# Mutations in a nanobody directed at a MarR-type protein

A glutamine on one of the target's helices lies where the framework, CDR1 and CDR3 of the starting nanobody converge. The target is an HTH MarR-type domain-containing protein from Streptomycetaceae, possibly a single domain of it. All structures and effects described here come from prediction, and none has been confirmed by experiment.

Target: MGGVPEAHTGWTFLTNHARVLATIAEDHTVRIRDIAAHCRLTERSVQNIISDLERDGYLTHTREGRSNIYRVAPDRSLRHPADQQSTVSDLLSLLAQHDSMRPEHP

Starting nanobody: QVQLVESGGGLVQAGGSLRLSCAASGRTFSEYVFAWFRQAPGKEREFVAAVFRGGGTLYADSVKGRFTISRDNAKNTVFLQMNSLKPEDTAVYYCAASMVRYEDGNLRPSVYWGQGTQVTVSS

Co-folded model of the target and the binder:
């Protein structure tokens, strides 16, 4: 699994929580089982991460029939003290750069 | 949407300094997150530094204390000040810009890369 590199204290959020949030951001109707497969996590871990993200205001959901519809809060400030003036949108933007790296030349 | 052109690379002796520039053309410079990446011969491209829309910064551990990223929204330019250069810093340095926008409930990324500028640090 490719992920954001581990860093000192300010990077702890940027592992599994960031990956789950980015997956939901790209598909607001994604199912928990598909998040779990993509992130190589158990469904219970994904549910716990989603609960954490909602509690902290990065994510909300509504129910449409039998499906969850998510909404990511792109302007929400990141909670880690070392992330000065950074938001969810900044994190997702940086992760997109990492994901788009080409093996030979841009 | 945006074009990026790096400049300022060159040959420098270990311990020296260089300042890279990334000129961005196009709209909405202030809405992008900018970063520098680098790629040495035979190695994968690696993250160097990022500057977020609000001015926050992030650095790879290998460059902390030596490199400083900054942005000038009035000049549509991003800078990388590189001090105390080491032979290990030898690489092609690339500027990247990205943003996300809502599209039908999804946040869609847009990512743009420059062509790169060579930095060579001799021992």
């Amino acid at each position: 699994m490719g992920g954001v590199p581990e860093a000192h204290t300010g990077w702890t959020f940027l592992t599994n929580h960031a990956r789950v949030l980015a997956t939901i951001a790209e598909d607001h109707t994604v199912r928990i089982r598909d998040i779990a497969a993509h992130c190589r996590l158990t469904e219970r871990s994904v549910q716990n991460i989603i609960s954490d993200l909602e509690r902290d205001g990065y994510l909300t959901h509504t129910r449409e029939g039998r499906s969850n519809i998510y909404r990511v809060a792109p302007d929400r400030s990141l909670r880690h003290p070392a992330d000065q003036q950074s938001t969810v949108s900044d994190l997702l933007s940086l992760l997109a750069q990492h994901d788009s790296m080409r093996p030979e030349h841009p | 949407q945006v074009q990026l052109v790096e400049s300022g690379g060159g040959l420098v002796q270990a311990g020296g300094s260089l300042r890279l520039s990334c000129a961005a053309s196009g709209r909405t410079f202030s809405e992008y997150v900018f970063a520098w990446f680098r790629q040495a011969p035979g190695k994968e491209r690696e993250f160097v530094a990022a500057v977020f829309r609000g001015g926050g910064t992030l650095y790879a551990d290998s460059v902390k204390g030596r490199f400083t990223i900054s942005r000038d929204n009035a000049k549509n330019t991003v800078f990388l000040q590189m001090n105390s250069l080491k032979p290990e810093d030898t690489a092609v340095y690339y500027c990247a810009a990205s943003m996300v926008r809502y599209e039908d409930g999804n946040l869609r990324p847009s990512v743009y890369w420059g062509q790169g500028t060579q930095v060579t640090v001799s021992s």

Numbering is sequential along each chain and follows no antibody scheme. The glutamine is target Q97, on the helix spanning S89 to M101. CDR2 meets the start of this helix and the preceding loop, while CDR3 reaches across to target A25 through H28. Each trial mutates the nanobody and is compared with the incumbent, the best design so far.

## Trial 1: V33I/L107D

CDR1 residue V33 rests on target D90 and S93, with a backbone hydrogen bond to Q97. CDR3 residue L107 touches target A25 and V72. The variant ranks worse and cannot be placed reliably. A carboxylate probably suits that nonpolar patch poorly, though the bulkier isoleucine may also contribute.

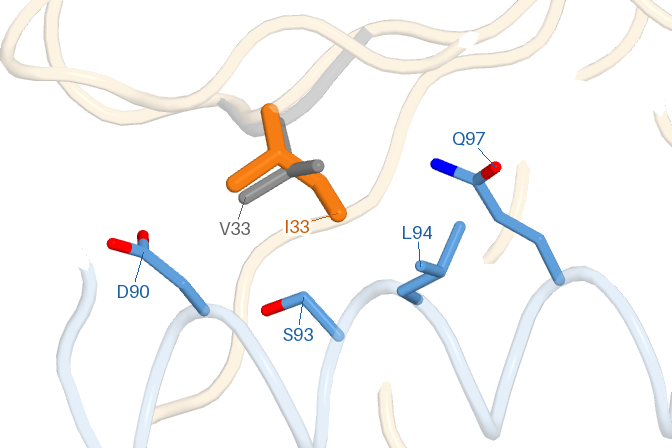
V33I overlaid on the earlier pose near target D90, S93 and Q97, with the old side chain gray, the new one orange and target residues blue. These views use one predicted model apiece and draw its polar contacts as dashes; the text follows the consensus of the predictions, so the two can differ.

## Trial 2: F52V/P109F

F52 in CDR2 covers target S86, D90 and L94, and P109 in CDR3 touches target A96. The predicted effect is strongly negative. No dependable pose emerges, so contacts cannot explain the result.

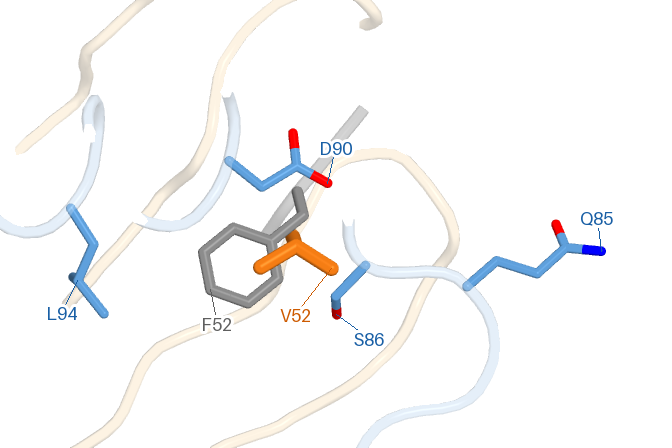
F52V beside target S86, D90 and L94.

## Trial 3: L58Y/V100M/L107Y/P109F

L58 in CDR2 touches target W11, and V100 in CDR3 meets target S89 and L92. L107 and P109 retain their starting contacts. The combination ranks better and becomes the incumbent.

Y58 hydrogen-bonds to target D83 and S86. M100 and Y107 both reach target P74, while F109 spreads over target E26, L92, S93 and A96. Binder Y102 loses its contacts with target R71, V72 and P74. Broader packing and a new hydroxyl plausibly outweigh that loss, but no mutation can be credited alone.

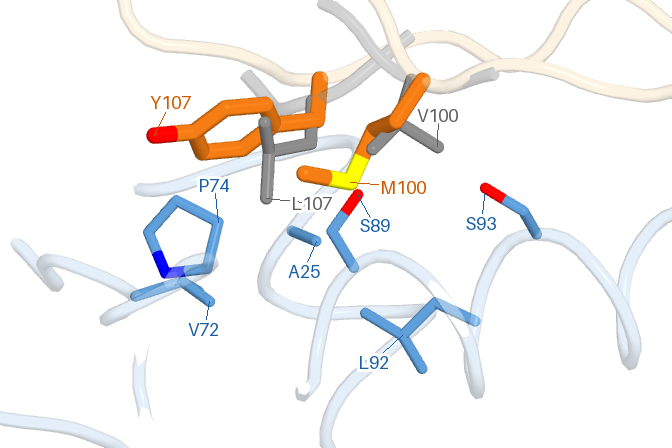
L107Y and V100M among target A25, P74, S89 and L92.

## Trial 4: A35P/N106I

A35 in CDR1 only grazes target L94 and Q97. N106 in CDR3 lies against target E26 and D27 and hydrogen-bonds to the backbone and side chain of H28. The pair is computed to be highly unfavorable, leaving the pose uncertain. Isoleucine lacks the hydrogen-bonding amide, and proline may distort the nanobody's strand.

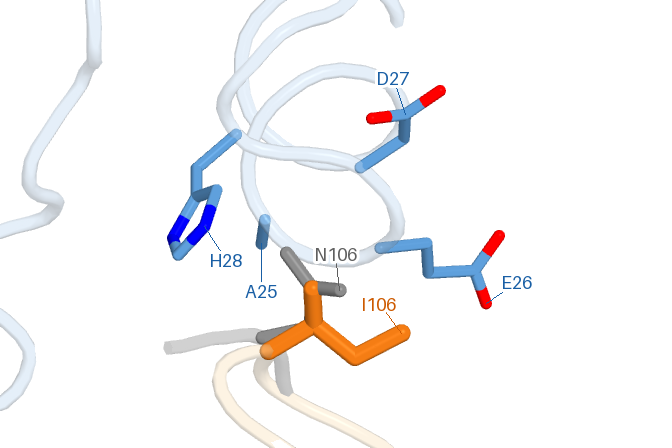
N106I near target E26, D27 and H28.

## Trial 5: F52P/N106L

These mutations replace the ring over target D90 and L94 and the amide bonded to target H28. The variant ranks far worse, with no reliable placement. Leucine is close to asparagine in size but nonpolar, a likely mismatch for this polar loop. Proline could also disturb CDR2.

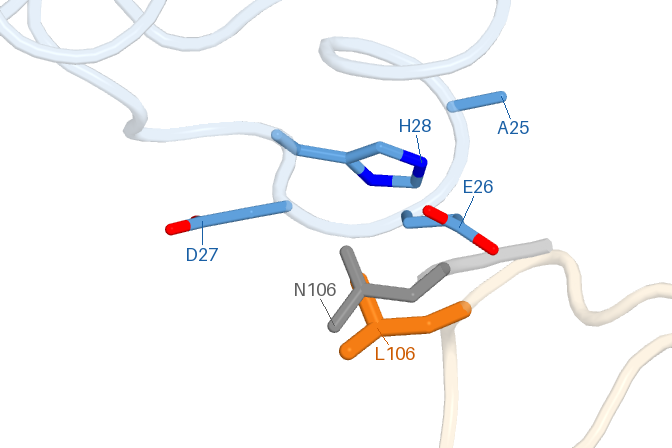
N106L near target E26, D27 and H28.

## Trial 6: R53I/Y107N/F109Y/V111T

R53 in CDR2 forms a salt bridge with target D90 and a hydrogen bond to T87. In CDR3, Y107 covers target A25 and P74, F109 lies across the helix, and V111 meets target A96, Q97 and S100. The predicted effect is markedly negative and the pose unresolved. Removing the charge pair while making three packing residues more polar offers several possible causes.

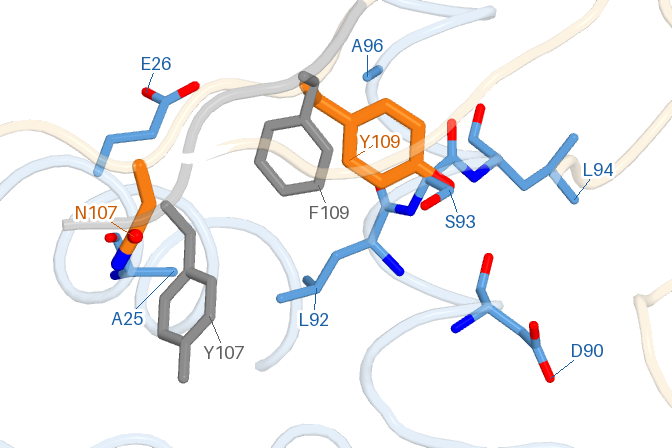
F109Y and Y107N overlaid on the earlier pose near target A25, E26, L92 and A96.

## Trial 7: N106G/F109T

N106 bonds to target H28, and F109 links target E26 with the helix. This variant ranks far worse. G106 merely brushes target A25 and H28, T109 retains only A96, and binder M100 leaves target P74. New contacts from binder F52 to target L91 and binder Y107 to target H28 apparently cannot offset the thinner CDR3 interface.

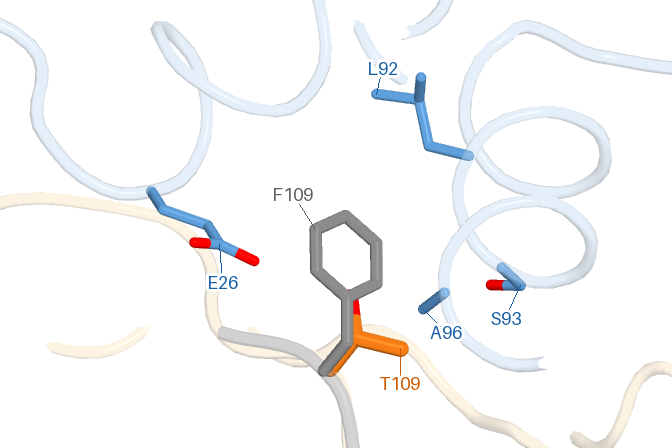
F109T with target E26, L92, S93 and A96.

## Trial 8: F52V/M99R

F52 lies on target S86, D90 and L94, whereas M99 in CDR3 scarcely reaches target S93. The pair is computed to be favorable and is carried forward.

V52 keeps target S86 and D90, and binder V33 picks up target L94. R99 remains marginal, and binder N106 loses target D27. These shifts do not clearly explain the gain. V52 and F109 fared badly in trial 2 yet coexist here, suggesting that their effects depend on the surrounding sequence.

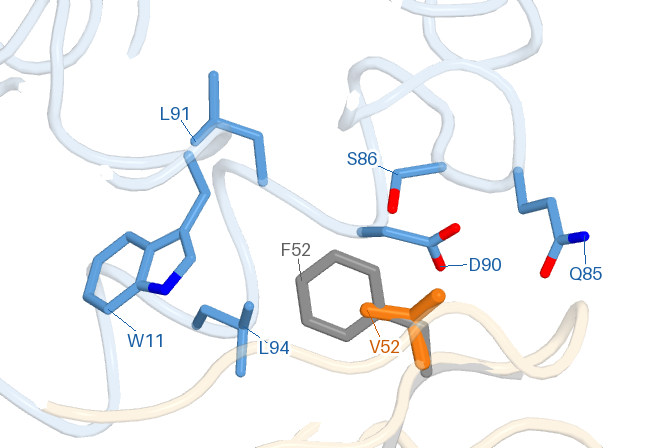
F52V among target S86, D90, L91 and L94.

## Trial 9: G56A/Y59D/S98D/Y107F

In CDR2, the G56 backbone bonds to target Q85, and Y59 has no persistent contact. In CDR3, S98 hydrogen-bonds to target Q97 and the S93 backbone, and Y107 covers target A25 and P74. The set is computed to be very unfavorable and yields no trustworthy pose. Burying aspartate against the helix is one plausible cause.

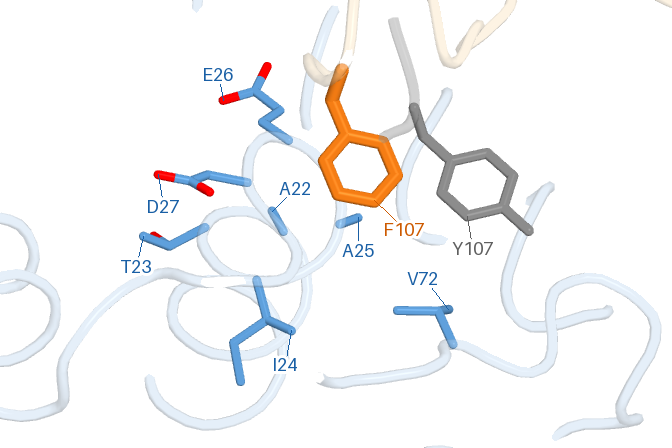
Y107F overlaid on the earlier pose near target A25, E26 and V72.

## Trial 10: S98D/Y107P

S98 engages target S93 and Q97, while the Y107 backbone bonds to that of target A25. The variant ranks far worse and lacks a credible pose. Aspartate cannot donate a hydrogen bond as the serine hydroxyl does, and proline has no backbone NH, so both anchors may suffer.

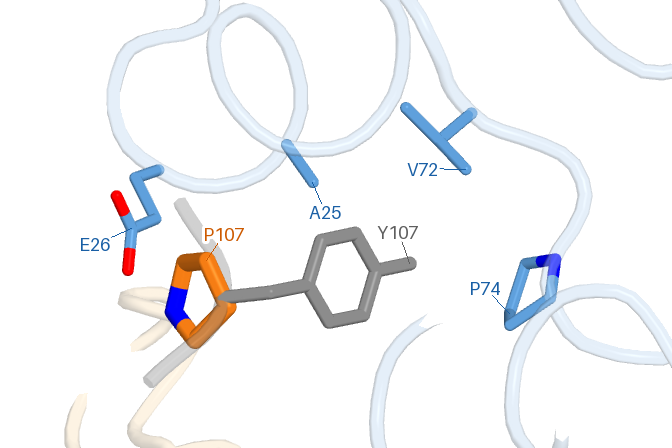
Y107P overlaid on the earlier pose near target A25, V72 and P74.

## Trial 11: Y58L/Y107A

In the incumbent, Y58 touches target G10, W11 and D83 and hydrogen-bonds to D83 and S86. Y107 rests on target A25 and P74. The predicted effect is negative. L58 meets target T9 and W11 without hydrogen bonds, and A107 keeps the backbone bond to target A25 but loses P74. Either loss could account for the decline.

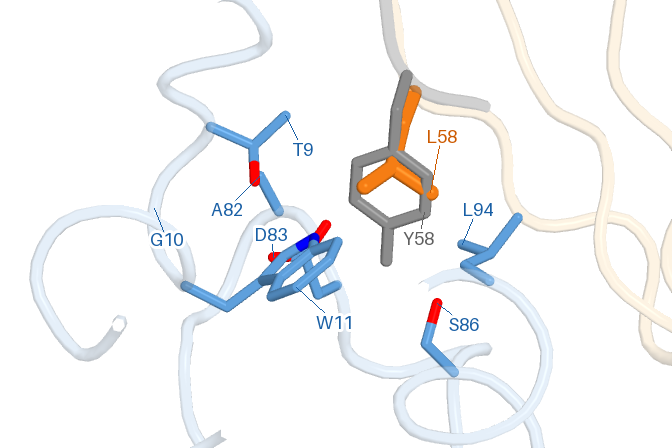
Y58L among target T9, W11, D83 and S86.

## Trial 12: V52F/Y58L/M100V/Y107F

V52 touches target S86 and D90, Y58 bonds to D83 and S86, and M100 and Y107 share target P74. Three positions revert to their starting residues, and the fourth loses a hydroxyl. The result ranks far worse, without a settled pose. Lost hydrogen bonds and shorter reach may contribute, but the effects cannot be separated.

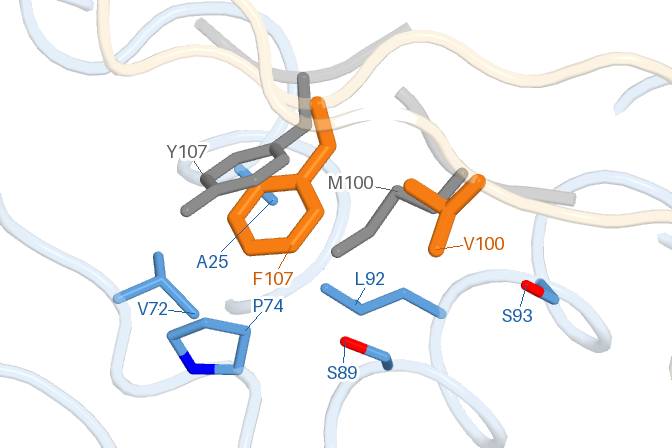
Y107F and M100V near target A25, P74, S89 and L92.

## Trial 13: Y58L/R99G

Y58 bonds to target D83 and S86, while R99 only skims target S93. The pair is computed to be unfavorable. L58 touches just target W11, G99 stays peripheral, and binder R53 loses its bond to target T87. Together with trial 11, this suggests a role for the tyrosine's polar contacts, although glycine might also loosen CDR3.

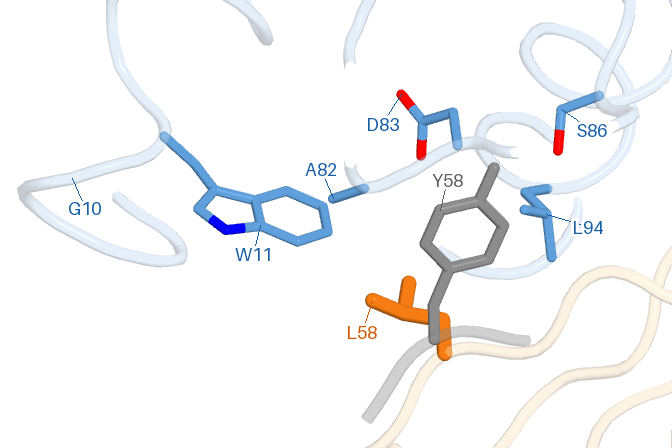
Y58L beside target W11, D83 and S86.

## Trial 14: Y107A/F109P

Y107 covers target A25 and P74, and F109 spans target E26, L92, S93 and A96. Their replacement has a large negative predicted effect. A107 preserves the A25 contacts, but P109 hardly reaches target E26 or A96. Binder M100 shifts from target S89 to S93, and binder Y102 gains target P74 and a bond to S89. This rearrangement seems a poor substitute for the two rings.

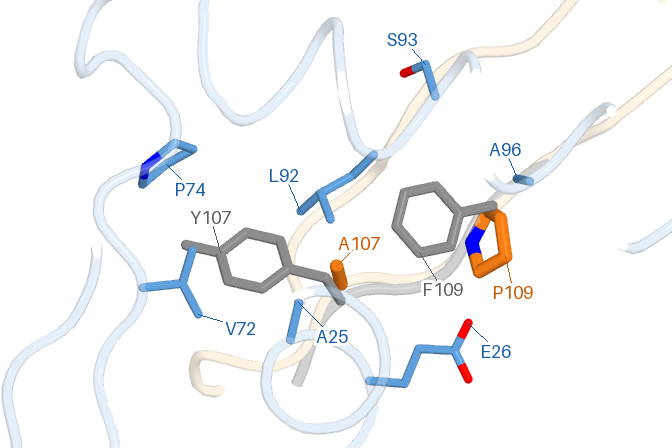
Y107A and F109P near target A25, E26, P74 and A96.

## Trial 15: V52K/Y107W

V52 sits against target S86 and D90, and Y107 against target A25 and P74. The variant ranks far worse, and its placement is uncertain. Lysine could in principle pair with target D90, but binder R53 already does so. Crowded positive charges or an oversized indole are possible explanations.

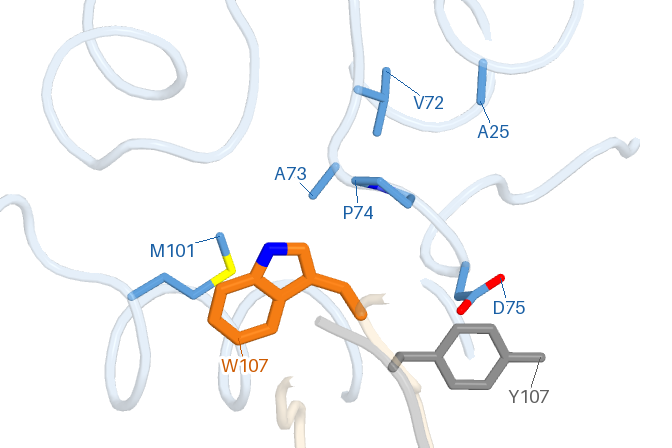
Y107W near target A25, V72 and P74.

## Trial 16: G54A/R101Y

G54 in CDR2 lightly brushes target Q85, and R101 in CDR3 makes no lasting contact. The predicted effect is positive, and the variant becomes the incumbent. A54 remains marginal, and Y101 also has no steady partner. Binder N106 regains target D27, while binder G56 loses its bond to target Q85. Direct contacts explain little, and an effect on loop shape is conjectural.

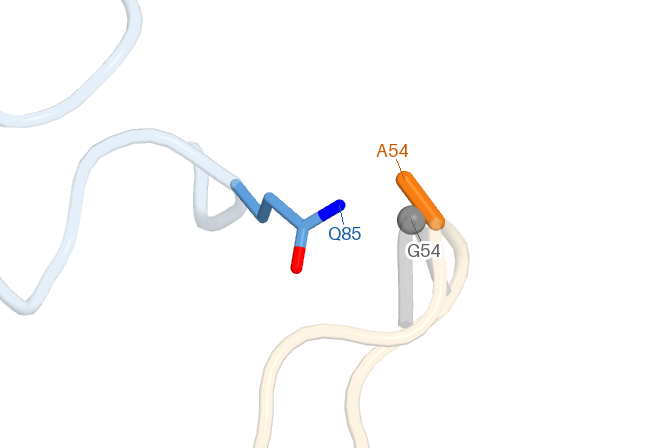
G54A beside target Q85.

## Trial 17: R53E/R99K/N106D/Y107Q

R53 pairs with target D90, R99 grazes target S93, N106 bonds to target H28, and Y107 covers target A25 and P74. The set is computed to be strongly unfavorable, with no convincing pose. Repulsion is plausible, since the new carboxylates would lie near target D90, E26 and D27. Losing the ring may add to the cost.

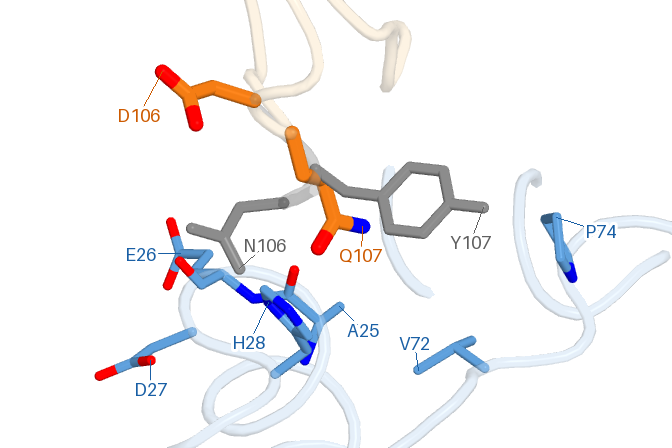
Y107Q and N106D overlaid on the earlier pose near target A25, E26, D27 and H28.

## Trial 18: R53K/Y58V

R53 engages target T87 and D90. Y58 bonds to target D83 and S86 and now also touches L94. The variant ranks worse. K53 keeps the salt bridge and bonds to target S89 instead of T87. V58 reaches only target G10, and binder V52 loses target S86. With the charge pair intact, the missing tyrosine is the likelier cause, though it is not isolated.

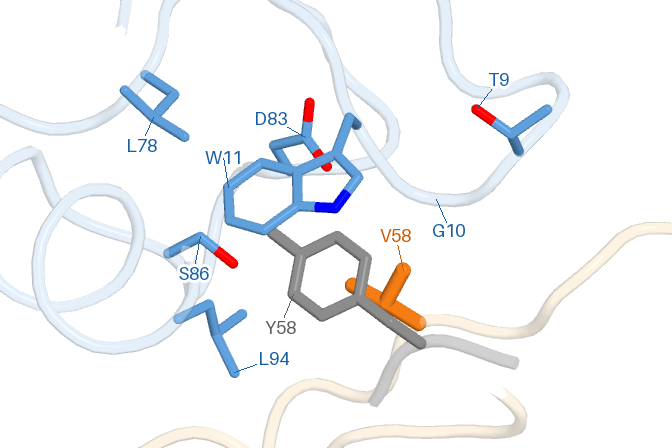
Y58V among target G10, D83, S86 and L94.

## The final design and what the predictions favor

The best design is that of trial 16, carrying F52V/G54A/L58Y/M99R/V100M/R101Y/L107Y/P109F. It ranks far better than the start, and its interface is predicted with confidence.

Final nanobody: QVQLVESGGGLVQAGGSLRLSCAASGRTFSEYVFAWFRQAPGKEREFVAAVVRAGGTYYADSVKGRFTISRDNAKNTVFLQMNSLKPEDTAVYYCAASRMYYEDGNYRFSVYWGQGTQVTVSS

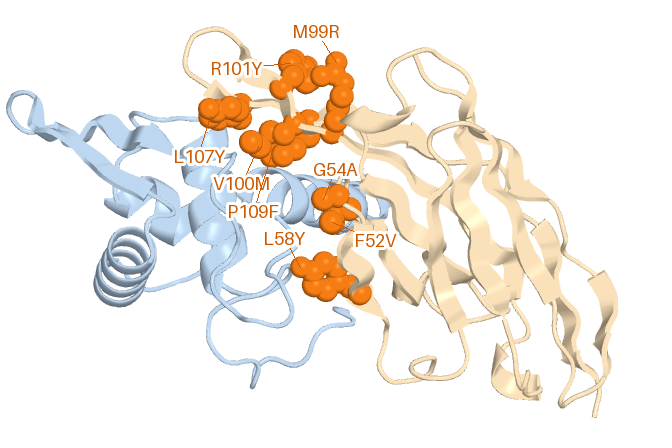
The final complex, with the target pale blue, the binder pale orange and side chains that differ from the start as orange spheres.

The predictions favor a binder that covers the target's S89 to M101 helix and grips the loops on either side. Along the helix, binder V33, F37, V111 and W113 supply packing, and the small hydroxyl of binder S98 bonds to target S93 and Q97. At the CDR2 end, the favored arrangement is a positive charge at 53 facing target D90, a compact valine at 52, and a tyrosine at 58 bonding to target D83 and S86.

In CDR3, the preferred designs use methionine at 100 and tyrosine at 107 to reach target P74, and phenylalanine at 109 to bridge target E26 and the helix. Asparagine at 106 provides hydrogen bonds to target H28. Binder A54, R99 and Y101 accompany gains without a clear contact role.

The predictions argue against acidic residues at binder positions 53, 98, 106 and 107, nonpolar replacements at 58 and 106, and shrinking the rings at 107 and 109. Every trial combines mutations, so these preferences remain inferences about individual positions.